# Side-chain recognition between a minibinder and Endonuclease III

The target, Endonuclease III: MGTPLDSREAQVDEVLDRLYEEYPDTDISLNFSTELELLVAVVLSAQCTDERVNEVCEDLFEKYRTAEDYAEASEEELADDIYGITFHNNKAGYLKGIGEILVEEHGGEVPDTMSELTDLPGVGRKTANVVLQHAHDVTEGIVVDTHVQRISRRLGITEEERPGAIETDLMGVVPEDDWRMFTHLLISHGRATCTARNPDCDECVLADVCPSERGDAAVDLASGEAW

The starting binder, 92 residues long: GLERRKYALKLTIRFLMYIRKNREEYADVPEQVDVDGLIAKFKAMYNDDALITDNGLENLSFEFFQAFEEVDLPLSLLEAQEDILEAYQAAQ

In silico complex, binder last:
């Protein structure tokens, strides 16, 4: 168990400095060449690994190049073309609906505002933020996934428990220029070292500034314990 | 297999019932999600093996994950959702 720096701001700065050095190539791991490819990849990535999405999209993006391509395809054809994606049948409906709305309402282009993006099927705030950040260079907040949630709490940067509250708290202490990369750095760290169960604290570059002991158990639904 | 599918359904029901039983801490969840409706659907499938088809299971589990997609859950419940997803994937 390490000792955090004297302020949350100092702790964030130290964490960022070390993680930038540890993960110098971190960025979005989904492959895309256009705004439409990014939007599609992020929609497919829900409950699915980025590796699986990239594998499926390699052929998908050769076949579907425009919003009209998605709009004109049948759901059955789309479902076959995204086979291997978690919930592929339901997501095929999303992709067709997205294509239709882009053609009918946005001139075949991916819109660049939160409200327009979240009107698309299968696109919530998290998906829209990823698209805005990586296709339009617009940063409206910090994406709080389970890695950011877990690690920011373990490092003592936030005491908040819920993603919305964590986002607000982090925006108050993480320099705005680092909001986009803060998420990617913590995801990289969470995959490599600071996992939910059995984190590798012996190899952790943050161990001497981390106030947490090795990971705590989450709610265990499998044991049949009362909750 | 059927046993794995029923296990995944059971975890989902327990998750939903946990939220319902702890409504004071999770009062905003019932406003965003029809928790009672989901419990009824999952229990109906759990109690009738004929309903546990590939498409049935996929559509119902998808409905569960989509219902919580925008809900602000604490980490302990989000990690429990990851366990539930793994259970459905293992049941494929």
């Amino acid at each position: 168990m390490g000792t955090p720096l004297d302020s949350r701001e100092a702790q964030v700065d130290e964490v960022l400095d070390r993680l930038y050095e540890e993960y110098p190539d971190t960025d979005i791991s989904l492959n895309f060449s256009t705004e439409l490819e990014l939007l599609v990849a992020v929609v497919l990535s829900a409950q699915c690994t980025d590796e699986r999405v990239n594998e499926v999209c390699e052929d998908l993006f050769e076949k579907y190049r425009t919003a009209e391509d998605y709009a004109e395809a049948s759901e059955e054809e789309l479902a076959d073309d995204i086979y291997g994606i978690t919930f592929h049948n339901n997501k095929a409906g999303y992709l067709k609906g997205i294509g239709e709305i882009l053609v009918e309402e946005h001139g075949g282009e991916v819109p660049d505002t939160m409200s327009e993006l979240t009107d698309l099927p299968g696109v919530g705030r998290k998906t829209a933020n990823v698209v805005l950040q990586h296709a339009h260079d617009v940063t409206e907040g910090i994406v709080v996934d389970t890695h950011v949630q877990r690690i920011s709490r373990r490092l003592g940067i936030t005491e908040e428990e819920r993603p919305g509250a964590i986002e607000t708290d982090l925006m108050g202490v993480v320099p705005e220029d680092d909001w986009r990369m803060f998420t990617h750095l913590l995801i990289s760290h969470g995959r490599a070292t600071c996992t939910a169960r059995n984190p590798d604290c012996d190899e952790c570059v943050l161990a001497d500034v981390c106030p947490s002991e090795r990971g705590d158990a989450a709610v265990d639904l499998a044991s049949g314990e009362a909750w | 297999g059927l046993e794995r599918r029923k296990y995944a359904l059971k975890l989902t029901i327990r998750f939903l019932m946990y939220i319902r039983k702890n409504r004071e801490e999770y009062a905003d969840v019932p406003e965003q999600v029809d928790v009672d409706g989901l419990i009824a659907k999952f229990k109906a499938m759990y109690n009738d093996d004929a309903l546990i088809t590939d498409n049935g299971l996929e559509n119902l589990s998808f409905e569960f994950f989509q219902a919580f997609e925008e809900v602000d859950l604490p980490l302990s419940l989000l990690e429990a959702q990851e366990d539930i997803l793994e259970a459905y994937q293992a049941a494929q």

The site spans three regions of the target. Phe87, Asn89, Asn90 and Tyr94 present aromatic rings and amides to binder helix 4. Thr146, Gln149, Arg150 and Arg162 meet helix 5 and the loop before it. Near the end of the target chain, a loop bearing Leu221 and Trp227 lies against binder helix 1.

All structures and effects described here come from computation, not from experiment. Each trial alters the best design so far, called the parent sequence, and is judged against it.

## 1. S61F

Binder Ser61, in helix 4, rests against target Phe87. The model predicts improved binding for S61F, and the replacement is carried forward.

Phe61 keeps the same partner, and binder Tyr88 now meets that ring too. A phenyl group offers much more nonpolar surface than serine, so the gain probably comes from enclosing target Phe87 more fully in aromatic side chains.

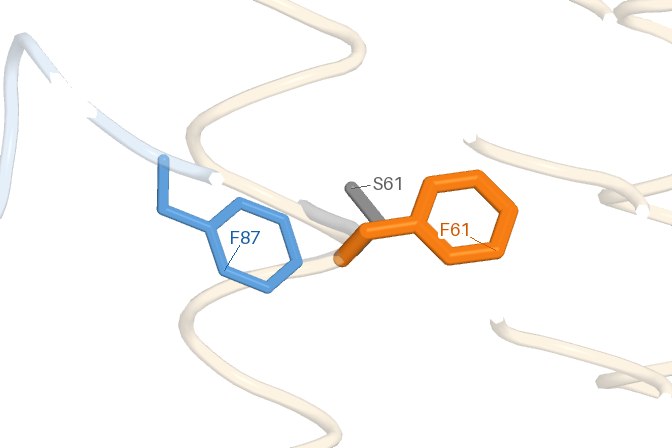
S61F beside target Phe87, with the old side chain in gray, the new one in orange and the target in blue. Dashes in these pictures mark polar contacts in a single prediction; the discussion ignores those that don't recur across predictions.

## 2. F15Y and E79L

Binder Phe15, in helix 1, touches target Leu221, while Glu79, in helix 5, touches target Ala196. Checked in silico, the pair looks like an upgrade, and both replacements enter the parent sequence.

Tyr15 stays against Leu221, and Leu79 reaches target Asp216 and Ala218 as well as Ala196. Binder Leu75 also gains Asp216, and binder Ser76 forms a backbone hydrogen bond with target Val219, although binder Arg14 loses one to the backbone of target Glu225. Removing a negative charge near Asp216 may let the target loop settle closer, but the contributions of the two replacements cannot be separated.

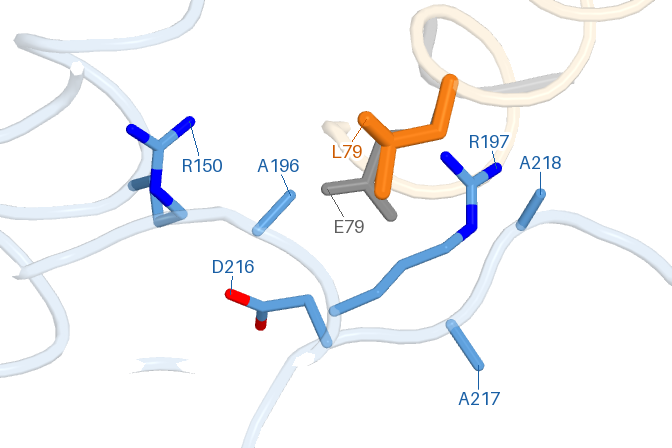
E79L with target Arg150, Ala196, Arg197 and Asp216 to Ala218.

## 3. S76A

Binder Ser76, in helix 5, bonds to target Val219 backbone to backbone. In short, S76A is expected to leave binding about the same, and the parent sequence stands.

Ala76 makes the same hydrogen bond. Because only main-chain atoms take part, the serine hydroxyl appears dispensable.

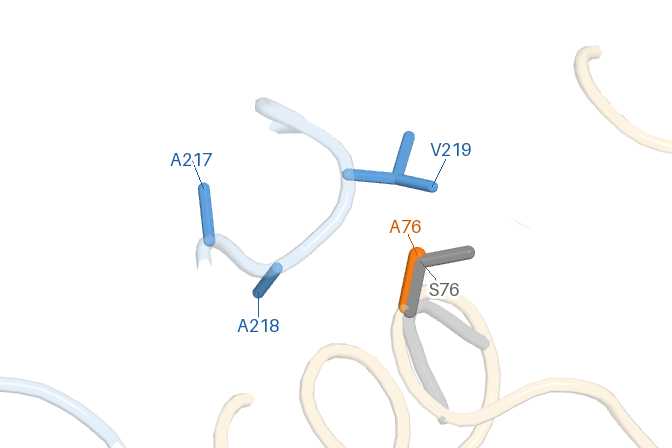
S76A beside target Ala217, Ala218 and Val219.

## 4. F62Y

Binder Phe62, in helix 4, sits among target Phe87, Asn90 and Tyr94. Model output for F62Y indicates impaired binding, so phenylalanine stays.

Tyr62 retains all three partners and adds a hydrogen bond to Tyr94. Binder Glu58 gains a bond to the backbone of target Asn90, and binder Leu79 reaches target Ala217. These additions do not explain the loss. Possibly, stripping water from the hydroxyl costs more than its new bond repays.

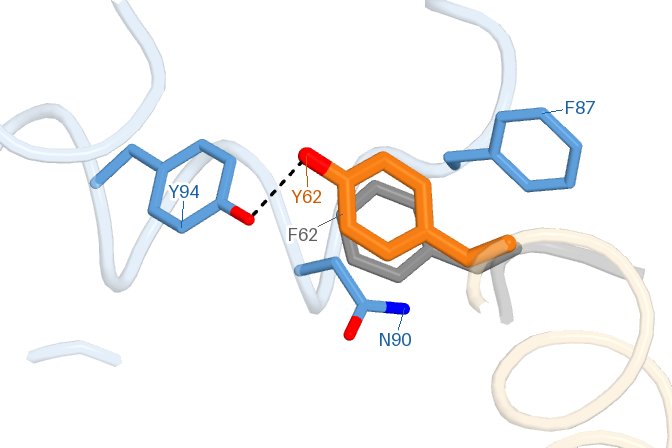
F62Y among target Phe87, Asn90 and Tyr94.

## 5. E58L

Binder Glu58, in helix 4, lies against target Phe87 and Asn89, with hydrogen bonds to the Asn89 side chain and the backbone of His88 and Asn89. In silico, E58L looks like a severe downgrade and is not kept.

The binder can no longer be placed reliably on the target, so the new contacts are unknown. A carboxylate suits the exposed amide groups at the start of a target helix, and leucine may cover those groups without satisfying them.

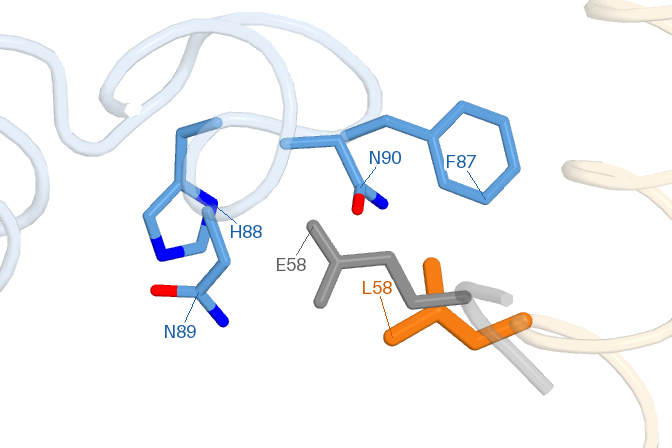
E58L with target Phe87, His88, Asn89 and Asn90.

## 6. D49P and S76A

Binder Asp49 occupies a loop with no steady target contact, while Ser76 makes its backbone bond to target Val219. The prediction, briefly, is no real change in binding, and neither replacement is retained.

Pro49 likewise finds no lasting partner, Ala76 preserves the bond, and binder Met17 picks up target Glu225. The loop seems to accept proline's rigidity with little consequence for the interface.

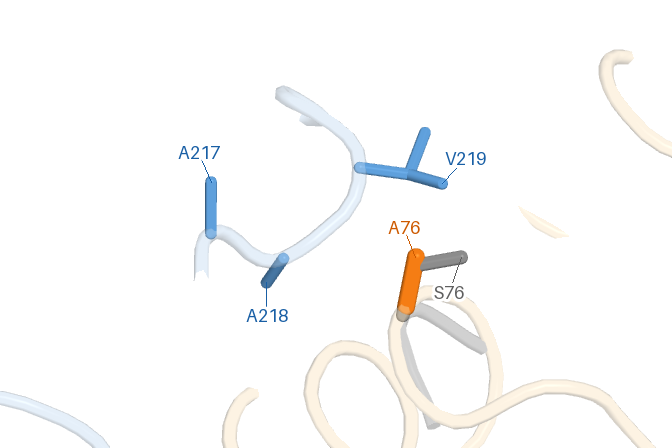
S76A alongside target Ala217 to Val219.

## 7. L75E and L77V

In binder helix 5, Leu75 contacts target Thr146, Gln149, Arg150 and Asp216, and Leu77 contacts target Val219. The model reports essentially unaltered binding for the pair, leaving the parent sequence in place.

Glu75 keeps Gln149 and forms a salt bridge with Arg150, but gives up Thr146 and Asp216. Val77 only grazes Val219, and binder Leu79 and Ile84 part from target Asp216 and Leu221, respectively. The new charge pair plausibly offsets the reduced packing.

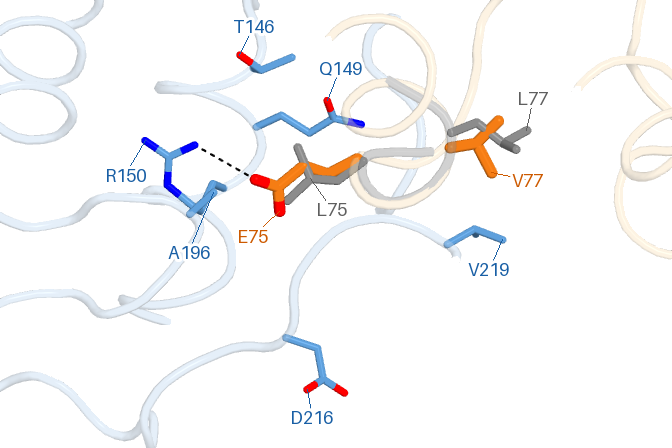
L75E and L77V with target Thr146, Gln149, Arg150, Ala196, Asp216 and Val219.

## 8. D28P and F62Y

Binder Asp28, in helix 2, forms a salt bridge with target Arg162, and Phe62 lies against target Phe87, Asn90 and Tyr94. Evaluated computationally, the combination is a large step down and is discarded.

Pro28 scarcely reaches Arg162, which now bonds to the backbone of binder Ala27. Tyr62 again bonds to Tyr94. Binder Glu58 trades a hydrogen bond with target His88 for bonds with Asn90, and binder Leu79 leaves target Ala196. F62Y is unfavorable alone, and the lost salt bridge or the strain of proline in a helix may add to that penalty.

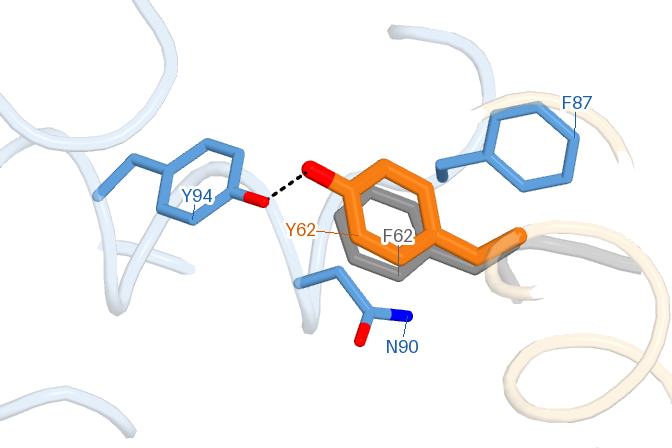
F62Y beside target Phe87, Asn90 and Tyr94.

## 9. K10E and S76K

Binder Lys10, in helix 1, leans on target Trp227, and Ser76 bonds to the backbone of target Val219. In brief, predicted binding hardly changes, and the parent sequence remains.

Glu10 still meets Trp227, suggesting that this contact does not depend on the sign of the charge. Lys76 keeps the backbone bond and lies along target Ala218 and Val219. That added packing may be balanced by losses: binder Arg14 releases the backbone of target Leu221 and Ala222, and binder Ile84 loses Leu221.

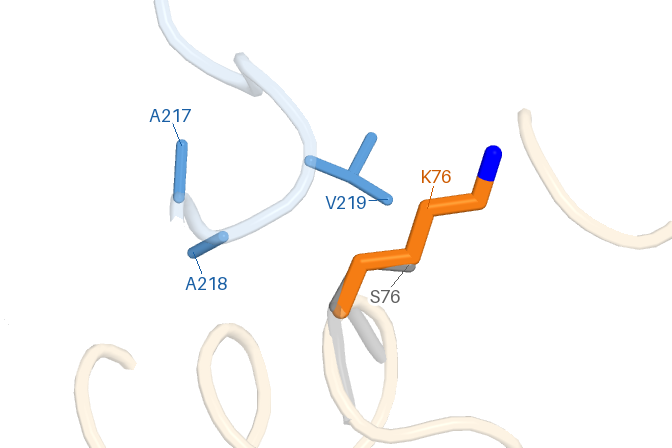
S76K with target Ala217, Ala218 and Val219.

## 10. D28E and F62R

Binder Asp28 pairs with target Arg162, while Phe62 touches target Asn90 and the rings of Phe87 and Tyr94. Model output for these replacements shows greatly impaired binding, and both are dropped.

Arg62 contacts and hydrogen-bonds to Asn90 but loses both rings. Glu28 has no salt bridge and sits near the like charge of target Glu161. Hydrogen bonds from binder Asn59 to Asn90 and from the backbone of binder Asp72 to Arg162 also disappear. Lost aromatic packing and charge repulsion could each contribute.

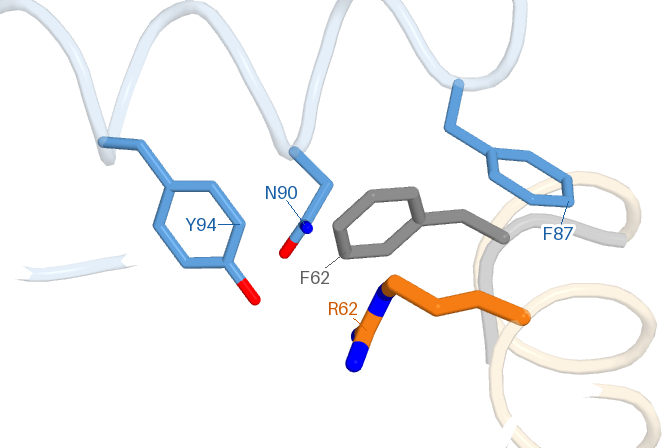
F62R among target Phe87, Asn90 and Tyr94.

## 11. L11I and F62I

Binder Leu11, in helix 1, rests on target Leu221, and Phe62 on target Phe87, Asn90 and Tyr94. Checked in silico, the pair looks like a major downgrade and is not adopted.

Ile11 maintains the Leu221 contact, whereas Ile62 keeps Phe87 and Asn90 but misses Tyr94. A short, branched side chain probably cannot span the site as a flat ring does, though a cost from Ile11 cannot be excluded.

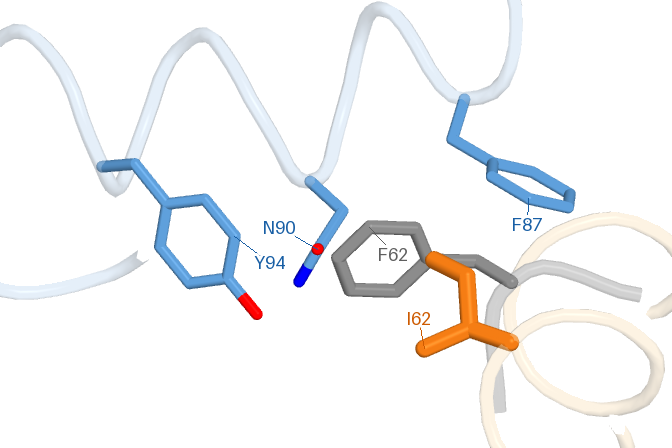
F62I with target Phe87, Asn90 and Tyr94.

## 12. L11A and S76F

Binder Leu11 and Ser76 engage the same target loop, at Leu221 and the Val219 backbone respectively. The short verdict is far worse predicted binding, so the parent sequence is unchanged.

No dependable arrangement of the complex emerges. Alanine may leave a gap beside Leu221, or phenylalanine may crowd the loop where alanine and flexible lysine fit. The trial cannot distinguish these possibilities.

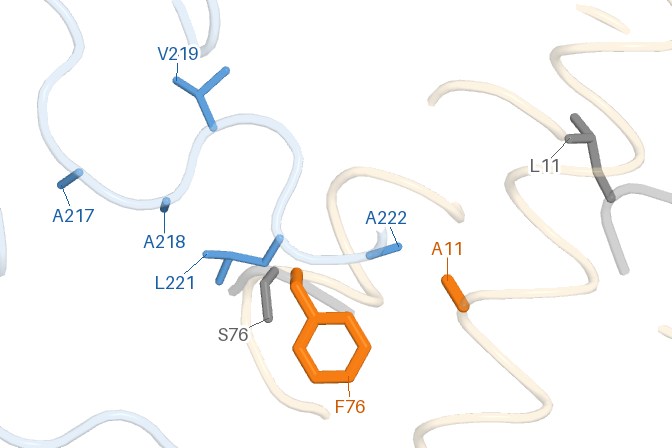
S76F and L11A with target Ala217 to Val219, Leu221 and Ala222.

## 13. E58D

Binder Glu58 touches target Phe87 and hydrogen-bonds to target His88 and Asn89. For E58D, the model gives roughly unaltered binding, and glutamate is retained.

The shorter Asp58 merely brushes target Phe87 and Asn90, without those hydrogen bonds, so the bonds themselves appear unnecessary. Set beside E58L, this suggests that an acidic, or at least polar, character matters more here than exact reach.

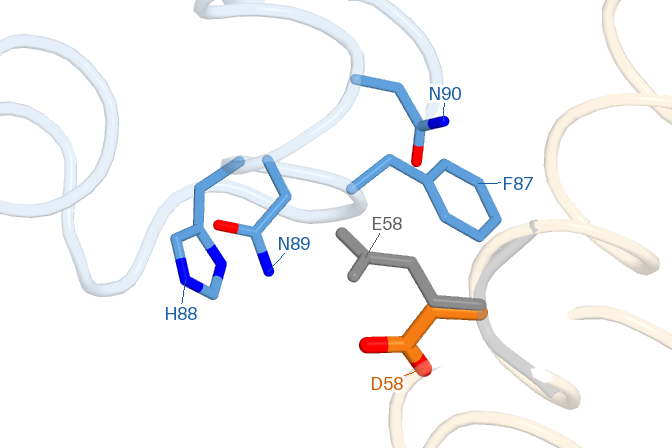
E58D beside target Phe87, His88, Asn89 and Asn90.

## 14. F62I and S76K

Binder Phe62 spans target Phe87, Asn90 and Tyr94, and Ser76 holds the backbone of target Val219. In silico, the two replacements amount to a steep downgrade, and neither is kept.

Ile62 again falls short of Tyr94, and binder Glu58 loses its bond to the backbone of target His88. Lys76 makes the same contacts as in trial 9, where it is tolerated. F62I is therefore the likelier cause, although it is not tested alone.

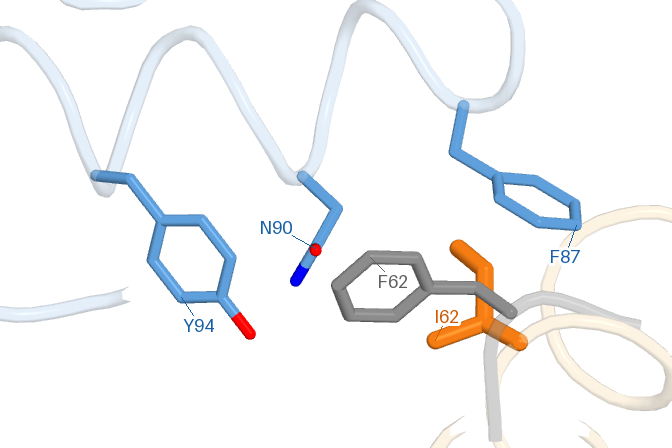
F62I alongside target Phe87, Asn90 and Tyr94.

## 15. E69F and L78N

Binder Glu69, in helix 4, has only marginal contact with target Gln47, while Leu78, in helix 5, sits on target Thr146. In short, little change in binding is expected, and the parent sequence stands.

Phe69 lies over target Gly122 and Gly124, and Asn78 exchanges the Thr146 contact for a hydrogen bond to target Gln149. Binder Glu70 engages target Lys126, while binder Asp72 leaves target Pro163. The gains and losses seem to cancel.

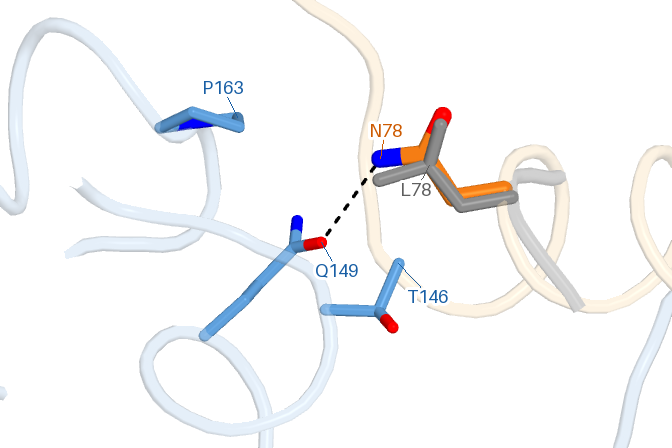
L78N with target Thr146, Gln149 and Pro163.

## The final design and what the target favors

The best design is that of trial 2. It carries S61F, F15Y and E79L and is predicted to bind far better than the starting binder, through a confidently modelled interface.

Final sequence: GLERRKYALKLTIRYLMYIRKNREEYADVPEQVDVDGLIAKFKAMYNDDALITDNGLENLFFEFFQAFEEVDLPLSLLLAQEDILEAYQAAQ

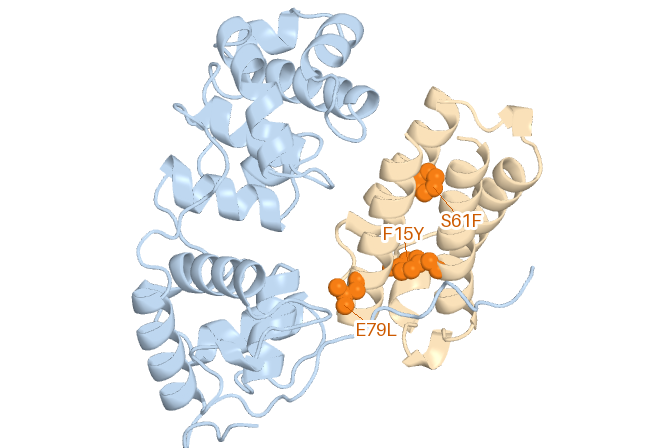
The final complex, with the target in pale blue, the binder in pale orange and the side chains that differ from the start as orange spheres.

The predictions favor an aromatic cluster around target Phe87, formed by binder Phe61, Phe62, Phe65 and Tyr88. Position 62 does best with phenylalanine, which reaches target Tyr94 without introducing a polar group. Every design with tyrosine, isoleucine or arginine there fares worse, though only tyrosine is tested alone. Nearby, binder position 58 accepts either acidic residue but disfavors leucine.

Along the target loop from Asp216 to Trp227, the favored binder has Tyr15 together with Leu79 and keeps Leu11 against target Leu221. Binder position 76 works through its backbone and accommodates serine, alanine or lysine, but phenylalanine there combined with alanine at 11 is best avoided. Keeping binder Asp28 opposite target Arg162 is prudent, although its replacements always accompany changes at 62. Finally, the predictions give no automatic reward for an extra hydrogen bond or salt bridge, particularly when existing packing is given up to make it.